Target, an Rrf2 family transcriptional regulator from Candidatus Wirthbacteria: MKLTTEEGYALRAMVFLAKQTEEDHAFSLTEIAKVEKLPLHFLEQIFIKLRRQELVISLRGALGGYRLSRPAELISAFDVMQAVGDTVSLLDCNRDFCPQGDCSMSPFLLKLQHTITTTLQGTSLHALANPTL

Starting design, a 64-residue minibinder: SWAALRGLSPPQLAVAAWAALRALRELFDNNNGNNGNDGDDDDEEIFERAIDKALDFVRFVFGN

The predicted pose of the binder on its target:
């Protein structure tokens, strides 16, 4: 799974939604794809995952589309990437990185991974949408 | 590289840090052939490439 594919598209689309201040306005995937210059087919697949994780809600009707399920301050970048990426584990001193299951760097890598994960869990879409705040 | 990091806000730096660790994981997975042979040089290049990939990801996500 490549670093920049679904996670990047998802984060761009969700930050776009976080920049919109009108609570009652929903955006179709076609609108989002045009504004962010993203492939519509990828957005369709990504928003299935985002909706399944309750990060967005879909609205029906002619003015239907998607909007955030809750305020942008309550959705983290970690939530978005976990929803589409399947595994948010970065470096793990399990057998995938250290084949013998023992790694002298394990305590350091686990602490580094926990620190970055915790920071990302504290990084809201609102903060990403408003970097100067 | 390092100068580009100074232009990022704290939230963007958090995303960049995540992306750098993810890129390191991918670069180590691709560096198989494995048996330890590469000596002592490629590690610094791997870190630099991971930072560059992380910056590309942040630029892609945040519109630069």
């Amino acid at each position: 799974m490549k670093l920049t594919t679904e996670e990047g598209y998802a984060l761009r689309a969700m930050v776009f939604l976080a920049k919109q201040t009108e609570e009652d306005h929903a955006f179709s995937l076609t609108e989002i794809a045009k504004v962010e210059k993203l492939p519509l087919h990828f957005l369709e697949q990504i928003f299935i995952k985002l909706r399944r994780q309750e990060l967005v809600i879909s609205l029906r009707g002619a003015l239907g589309g998607y909007r955030l399920s809750r305020p942008a301050e309550l959705i983290s970048a970690f939530d978005v990437m976990q929803a589409v990426g399947d595994t948010v584990s970065l470096l793990d001193c399990n057998r995938d990185f250290c084949p013998q299951g023992d790694c002298s760097m394990s305590p350091f890598l686990l602490k580094l991974q926990h620190t970055i994960t915790t920071t990302l869990q504290g990084t809201s879409l609102h903060a990403l949408a408003n970097p100067t705040l | 590289s390092w100068a580009a990091l100074r232009g990022l806000s704290p939230p963007q730096l958090a995303v960049a840090a995540w992306a750098a660790l993810r890129a390191l994981r991918e670069l180590f997975d691709n560096n198989n052939g494995n048996n330890g042979n590469d000596g002592d040089d490629d590690d610094e290049e791997i870190f630099e490439r991971a930072i560059d990939k992380a910056l590309d990801f942040v630029r892609f996500v945040f519109g630069n």

The site on the target is a largely hydrophobic surface that includes L3, L11, M81, L90, I116, L120 and L128, alongside the charged E7 and R12. Helix 2 of the binder covers much of it, while helix 3 lies over the target's N-terminal region around G8. All structures and binding outcomes here are computed, not measured.

Each mutant is built on the incumbent, the best design so far, and compared with it. Replacements are always in the binder.

## Mutant 1: positions 18 and 25

The replacements are W to V at position 18 and R to K at position 25, both in helix 2. W18 rests against target E7, M81, L90 and L120, and R25 hydrogen-bonds to the backbone of target D96. Introduced into the incumbent, the pair produces a predicted loss in binding. No reliable pose emerges. Valine may be too small to stand in for tryptophan, though neither replacement is tested alone.

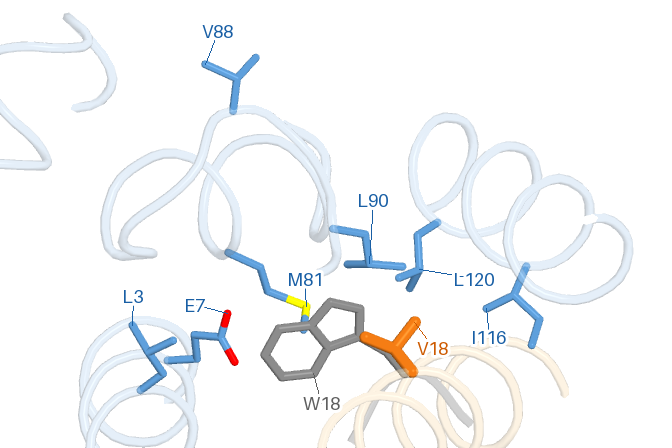
W to V at position 18 near target M81, L90 and L120, with the old side chain gray, the new one orange and target residues blue. Throughout, dashed lines are the polar contacts of just the one model drawn; the discussion ignores those that don't recur across predictions.

## Mutant 2: positions 11 and 18

This mutant combines P to F at position 11 with W to F at position 18. P11, early in helix 2, touches target A127 and L128, while W18 covers the patch around target M81. Bearing both replacements, the binder is predicted to bind less strongly. It cannot be placed with confidence, so contacts cannot say which phenylalanine is responsible.

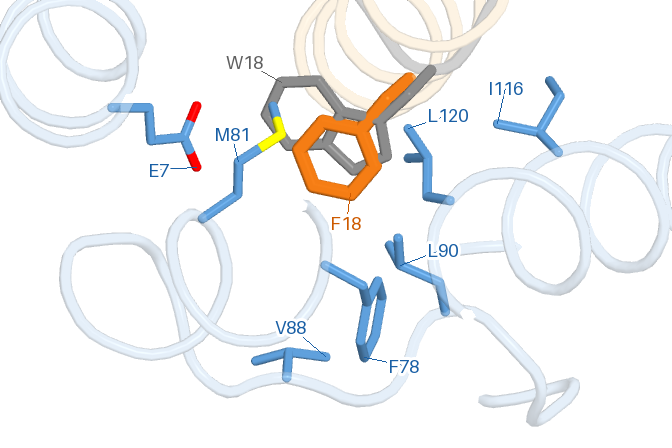
W to F at position 18, with target F78, M81, I116 and L120.

## Mutant 3: positions 11 and 61

P to D at position 11 accompanies V to F at position 61. P11 meets target A127 and L128; V61, in helix 3, meets target G8, L11 and R12. From what the model says, the pair likely diminishes binding. The pose is uncertain. A charge beside nonpolar residues or a ring crowding the target helix could each be costly.

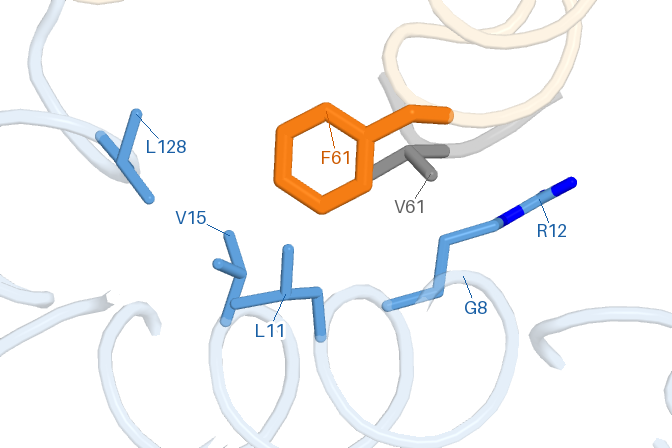
V to F at position 61, with target G8, L11 and R12.

## Mutant 4: position 11

P to S at position 11 alone changes the residue lying on target A127 and L128. Predicted binding is on par with that of the incumbent, which remains the starting design. Serine keeps both contacts, suggesting that a small residue suffices and the proline ring is dispensable.

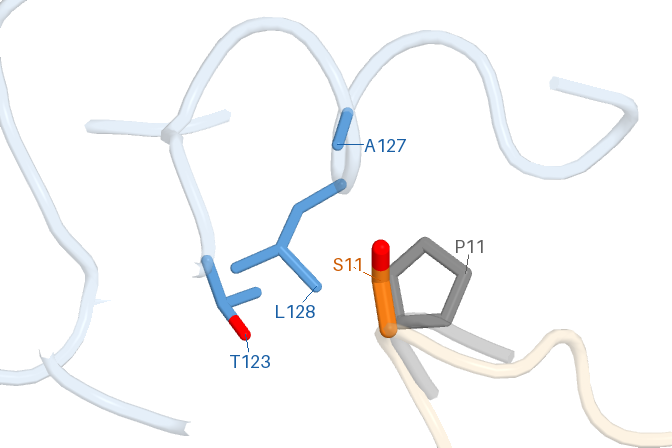
P to S at position 11, with target T123, A127 and L128.

## Mutant 5: position 21

L to S at position 21 removes a helix 2 side chain nestled among target L90, L91, L112 and I116. Compared with the incumbent, it gives about equivalent predicted binding and is not kept. Serine only grazes L90 and I116, and binder A17 and F28 lose their contacts with target I116 and F97, respectively. The contacts do not explain why this costs so little.

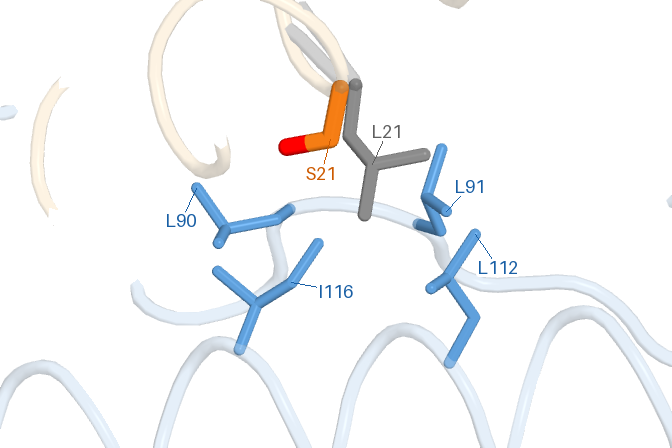
L to S at position 21, with target L90, L91, L112 and I116.

## Mutant 6: positions 22 and 25

The replacements are R to Q at position 22 and R to N at position 25. R22 touches target L3 and L90 and forms a salt bridge with E7; R25 bonds to the target's D96 backbone. Introduced into the incumbent, they produce no net change in computed binding and are dropped.

Q22 merely brushes target L3 and V88, and N25 meets L90. Binder F57 trades target T4 for M81, while binder W18 and F28 lose some packing. The arginines' polar bonds appear dispensable in this setting.

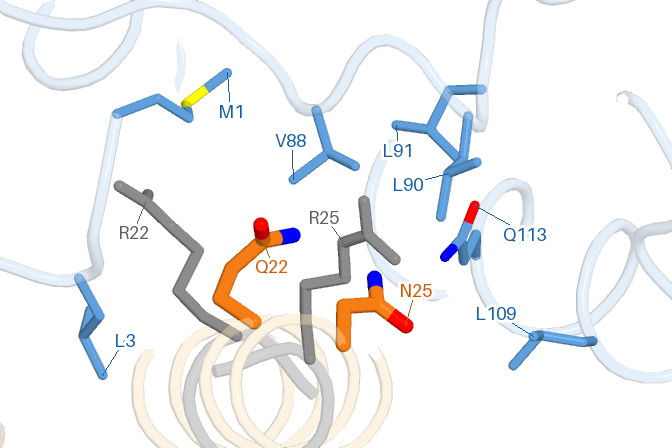
R to Q at position 22 and R to N at position 25, with target L3, V88 and L90.

## Mutant 7: position 9

S to V at position 9 alters a loop residue that leans on target P131. Bearing valine, the binder is expected to bind with much the same strength, so serine stays. Valine touches the same proline, and its extra hydrophobic surface seems to add little at this edge.

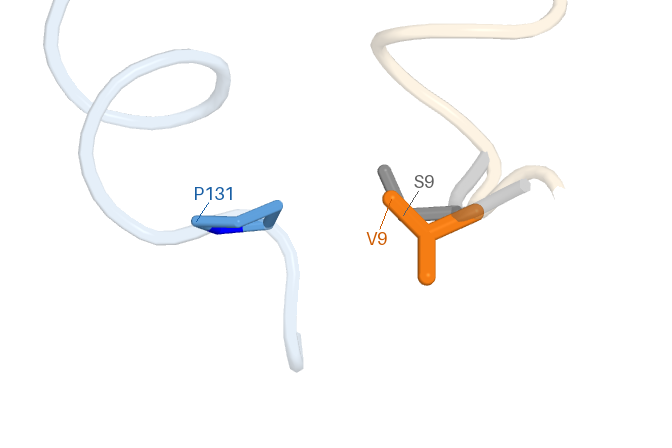
S to V at position 9, with target P131.

## Mutant 8: positions 57 and 61

Helix 3 receives F to A at position 57 and V to K at position 61. F57 covers target L3, T4, E7 and G8, and V61 touches G8, L11 and R12. According to the model, the pair likely weakens binding. No dependable pose results. Target G8, having no side chain, invites close nonpolar packing, which losing the ring or adding a charge might spoil.

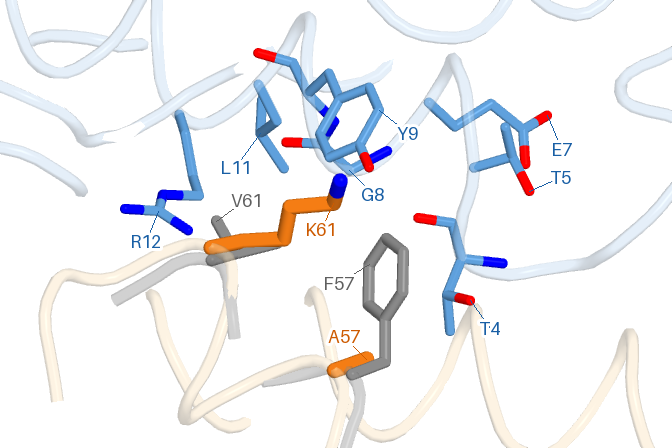
F to A at position 57 and V to K at position 61, laid onto the earlier design's pose, with target E7, G8, L11 and R12.

## Mutant 9: positions 22 and 25

R to K at position 22 is paired with R to H at position 25. R22 engages target L3, L90 and E7, and R25 engages D96. Predicted binding is better than that of the incumbent, and both replacements are carried forward.

K22 keeps the E7 salt bridge, lies along target M1, K2 and L3, and hydrogen-bonds to the K2 backbone. H25 touches target M1 and F97 and hydrogen-bonds to Q113. Binder A14 now meets target T123, binder E26 meets target K2, and binder F57 trades T4 for M81. The shorter side chains may let the target's N-terminus settle against helix 2, but the credit belongs to the pair.

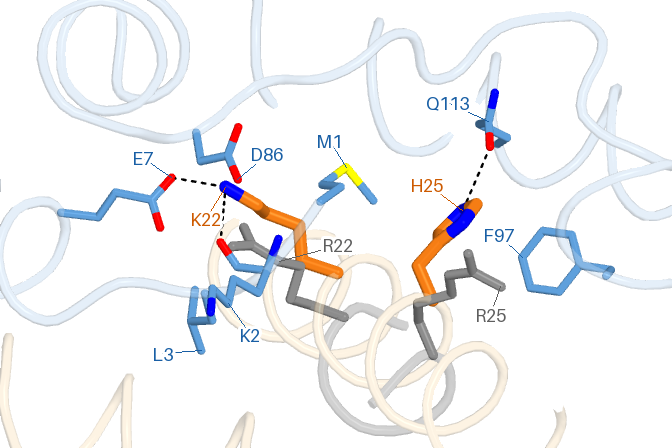
R to K at position 22 and R to H at position 25, with target M1, K2, E7, F97 and Q113.

## Mutant 10: position 18

The replacement is W to Y at position 18, where tryptophan now contacts target M81, I116 and L120. Compared with the incumbent, it produces tighter predicted binding and is adopted.

Tyrosine keeps those partners and adds target F78 and T117, while binder V15 reaches target L120. A slimmer ring probably seats better in this hydrophobic patch. No hydrogen bond to the target is evident for the hydroxyl, and because phenylalanine appears only with another replacement, the hydroxyl's role stays open.

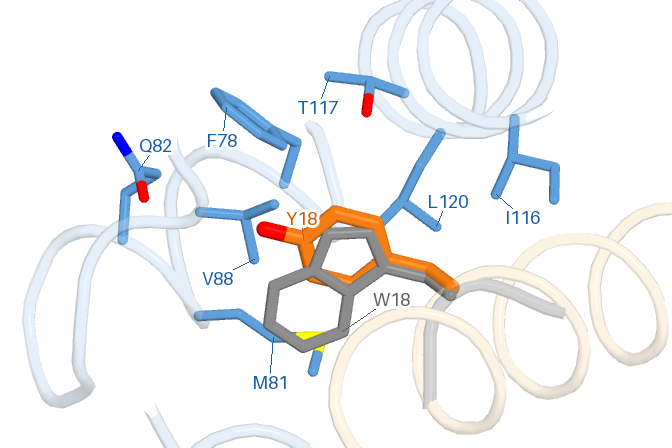
W to Y at position 18, with target F78, M81, I116, T117 and L120.

## Mutant 11: position 60

F to V at position 60 changes a helix 3 residue that rests on target G8, Y9 and R12 and bonds to R12 through its own backbone. Introduced into the incumbent, it produces a predicted gain in binding and is retained.

Valine gives up the packing against R12 but keeps the other contacts, and the backbone of binder G63 gains a hydrogen bond to R12. Removing the ring plausibly frees the arginine to reach the carbonyls at the end of the helix.

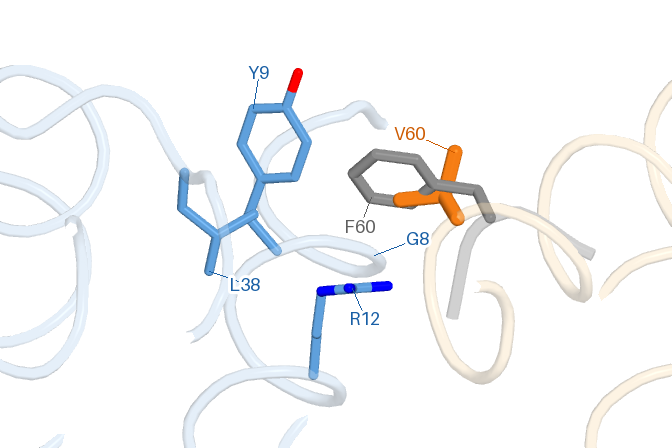
F to V at position 60, with target G8, Y9 and R12.

## Mutant 12: position 22

K to F at position 22 replaces the lysine that touches target M1 and L3, bonds to the K2 backbone and pairs with E7. Bearing phenylalanine, the binder is predicted to bind less strongly, so lysine stays.

The ring contacts target M1, K2, L3 and T87 but makes neither polar bond. Binder V15 loses target L120, and binder A19 loses target L3. Since mutant 6 tolerates losing the salt bridge, ring bulk disturbing nearby packing may matter as much as the missing charge.

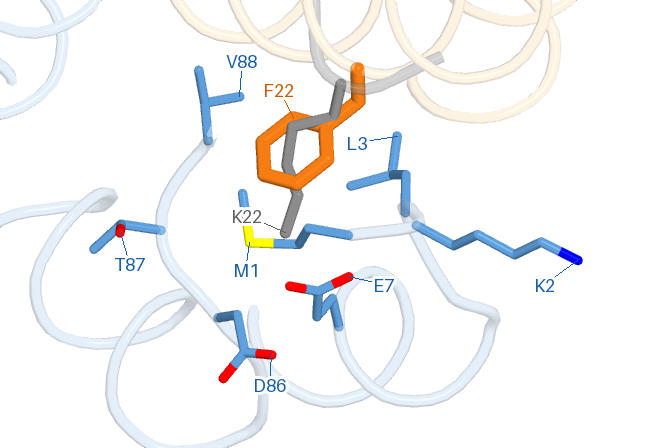
K to F at position 22, with target M1, K2, L3, E7 and T87.

## Mutant 13: position 61

V to I at position 61 lengthens a side chain now touching target G8 and L11. From what the model says, it likely has little effect on binding, and valine stays. Isoleucine has the same partners, so its extra carbon seems to fit without finding anything new.

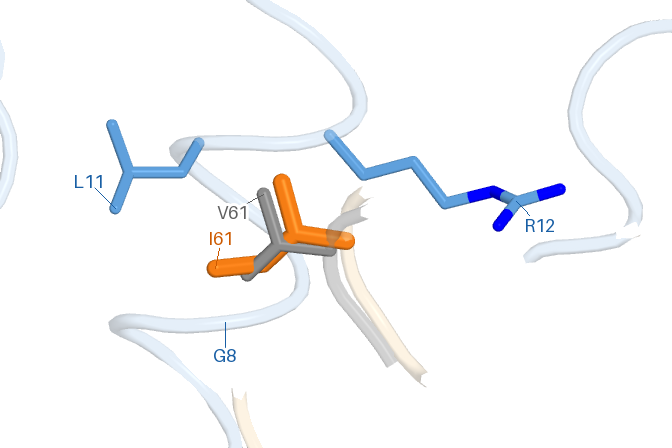
V to I at position 61, with target G8, L11 and R12.

## Mutant 14: positions 9 and 61

S to P at position 9, beside target P131, joins V to I at position 61, over target G8 and L11. Computed binding is level with that of the incumbent, and neither is kept. Both positions hold their partners; binder Y18 gains target V88 while binder K22 loses target M1. Both sites appear to tolerate modest changes in shape.

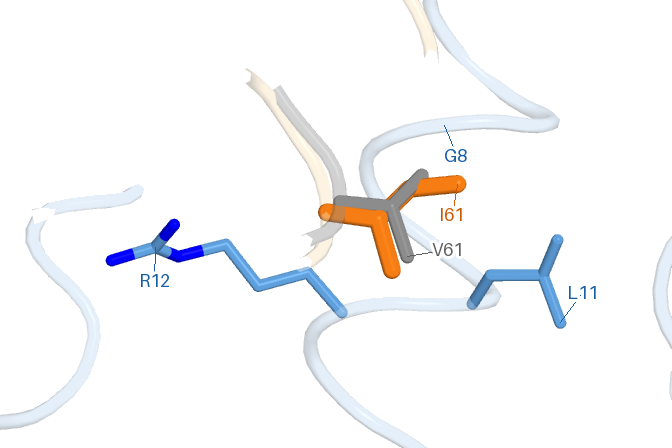
V to I at position 61, beside target G8, L11 and R12.

## Mutant 15: position 37

N to D at position 37 adds a charge in the loop between helices 2 and 3, at a residue with no lasting target contact. Compared with the incumbent, it yields equivalent predicted binding and is set aside. Aspartate also finds no stable partner, which probably explains the result, although binder L21 picks up target L90.

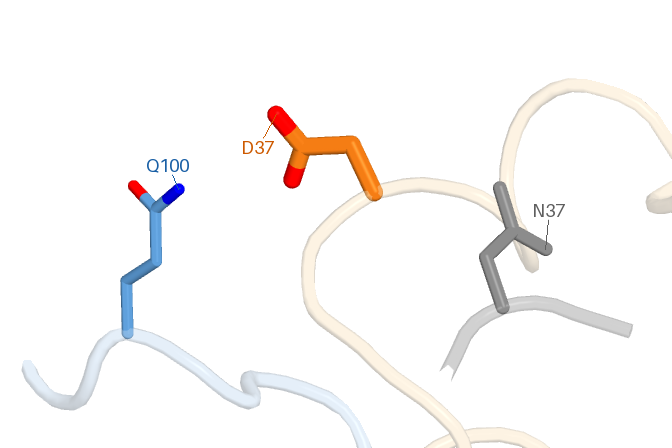
N to D at position 37, with target Q100 and the old binder laid onto the new pose.

## Mutant 16: positions 11 and 43

The replacements are P to I at position 11 and D to N at position 43. P11 sits on target A127 and L128; D43, in helix 3, makes no consistent contact. Introduced into the incumbent, the pair produces a large predicted loss in binding and is discarded.

Isoleucine adds target T123 and P131, and binder S9 bonds to the P131 backbone. However, binder A14 loses T123, and binder V15 loses target L120 and L128. With N43 still off the interface, the likelier cause is isoleucine propping helix 2 away from the target, though it is not tested alone.

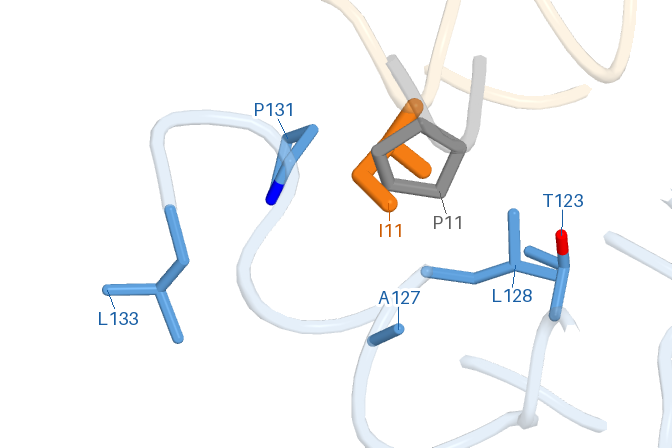
P to I at position 11, with target T123, A127, L128 and P131.

## Mutant 17: position 43

D to L at position 43 removes a charge that has no regular partner on the target. Bearing leucine, the binder is modelled as binding with about unchanged strength, and aspartate stays. Leucine makes no persistent contact either, while binder L21 gains target L90. This tolerance supports position 11 as the source of the loss in mutant 16.

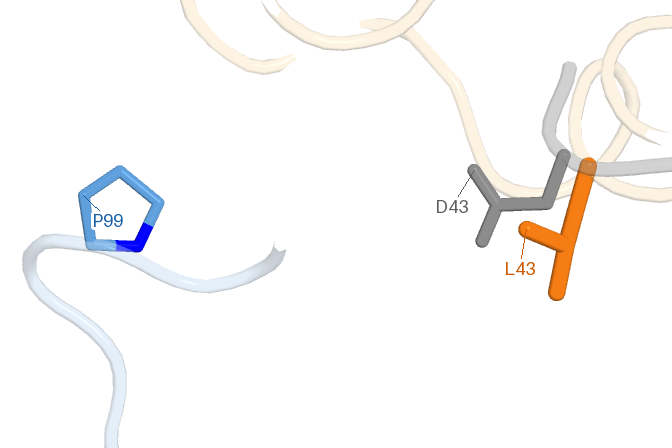
D to L at position 43, with target P99.

## Mutant 18: position 19

A to G at position 19 deletes a helix 2 methyl group that rests on target L3. From what the model says, it likely diminishes binding greatly, so alanine stays. Glycine hardly reaches L3, binder V15 loses target L120, and binder Y18 loses target T117. Beyond the missing contact, glycine's flexibility may loosen the helix that presents these residues.

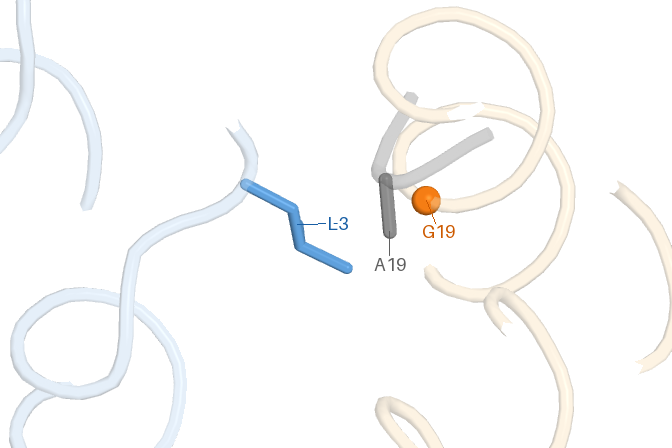
A to G at position 19, with target L3.

## The resulting design

The best design overall is mutant 11, with far better predicted binding than the start and a confidently modelled interface. It carries W to Y at position 18, R to K at position 22, R to H at position 25 and F to V at position 60.

Its sequence: SWAALRGLSPPQLAVAAYAALKALHELFDNNNGNNGNDGDDDDEEIFERAIDKALDFVRVVFGN

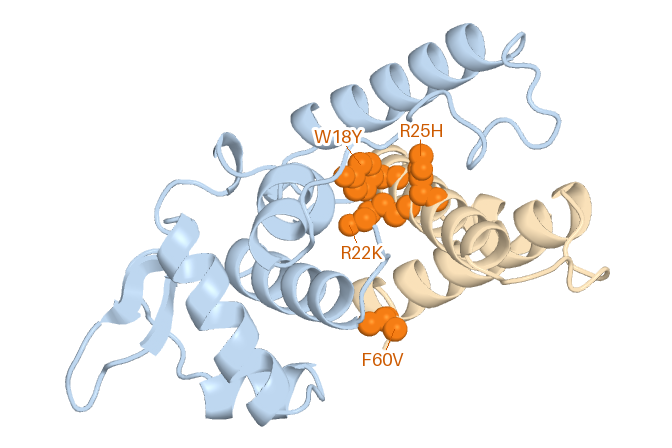
The whole final complex, target pale blue and binder pale orange, with side chains that differ from the start as orange spheres.

Against this target, the predictions favor a closely seated helix 2. They prefer tyrosine at position 18, among target F78, M81, I116, T117 and L120, supported by valine at 15 and by alanine at 19 against target L3. Lysine at 22 and histidine at 25 are favored together, covering the target's N-terminus and bonding to its K2 backbone, E7 and Q113. Position 11 suits a small residue, proline or serine.

On helix 3, they favor nonpolar cover around target G8: phenylalanine at 57 (changed only in a pair), valine or isoleucine at 61, and a compact valine at 60 that leaves target R12 access to the binder's backbone.

The replacements tried at positions 9, 21 and 37, and leucine at 43, make little predicted difference. The predictions argue against glycine at 19, phenylalanine at 22 and probably bulk at 11. On evidence from pairs only, they also caution against aspartate at 11, valine or phenylalanine at 18, alanine at 57, and a ring or positive charge at 61.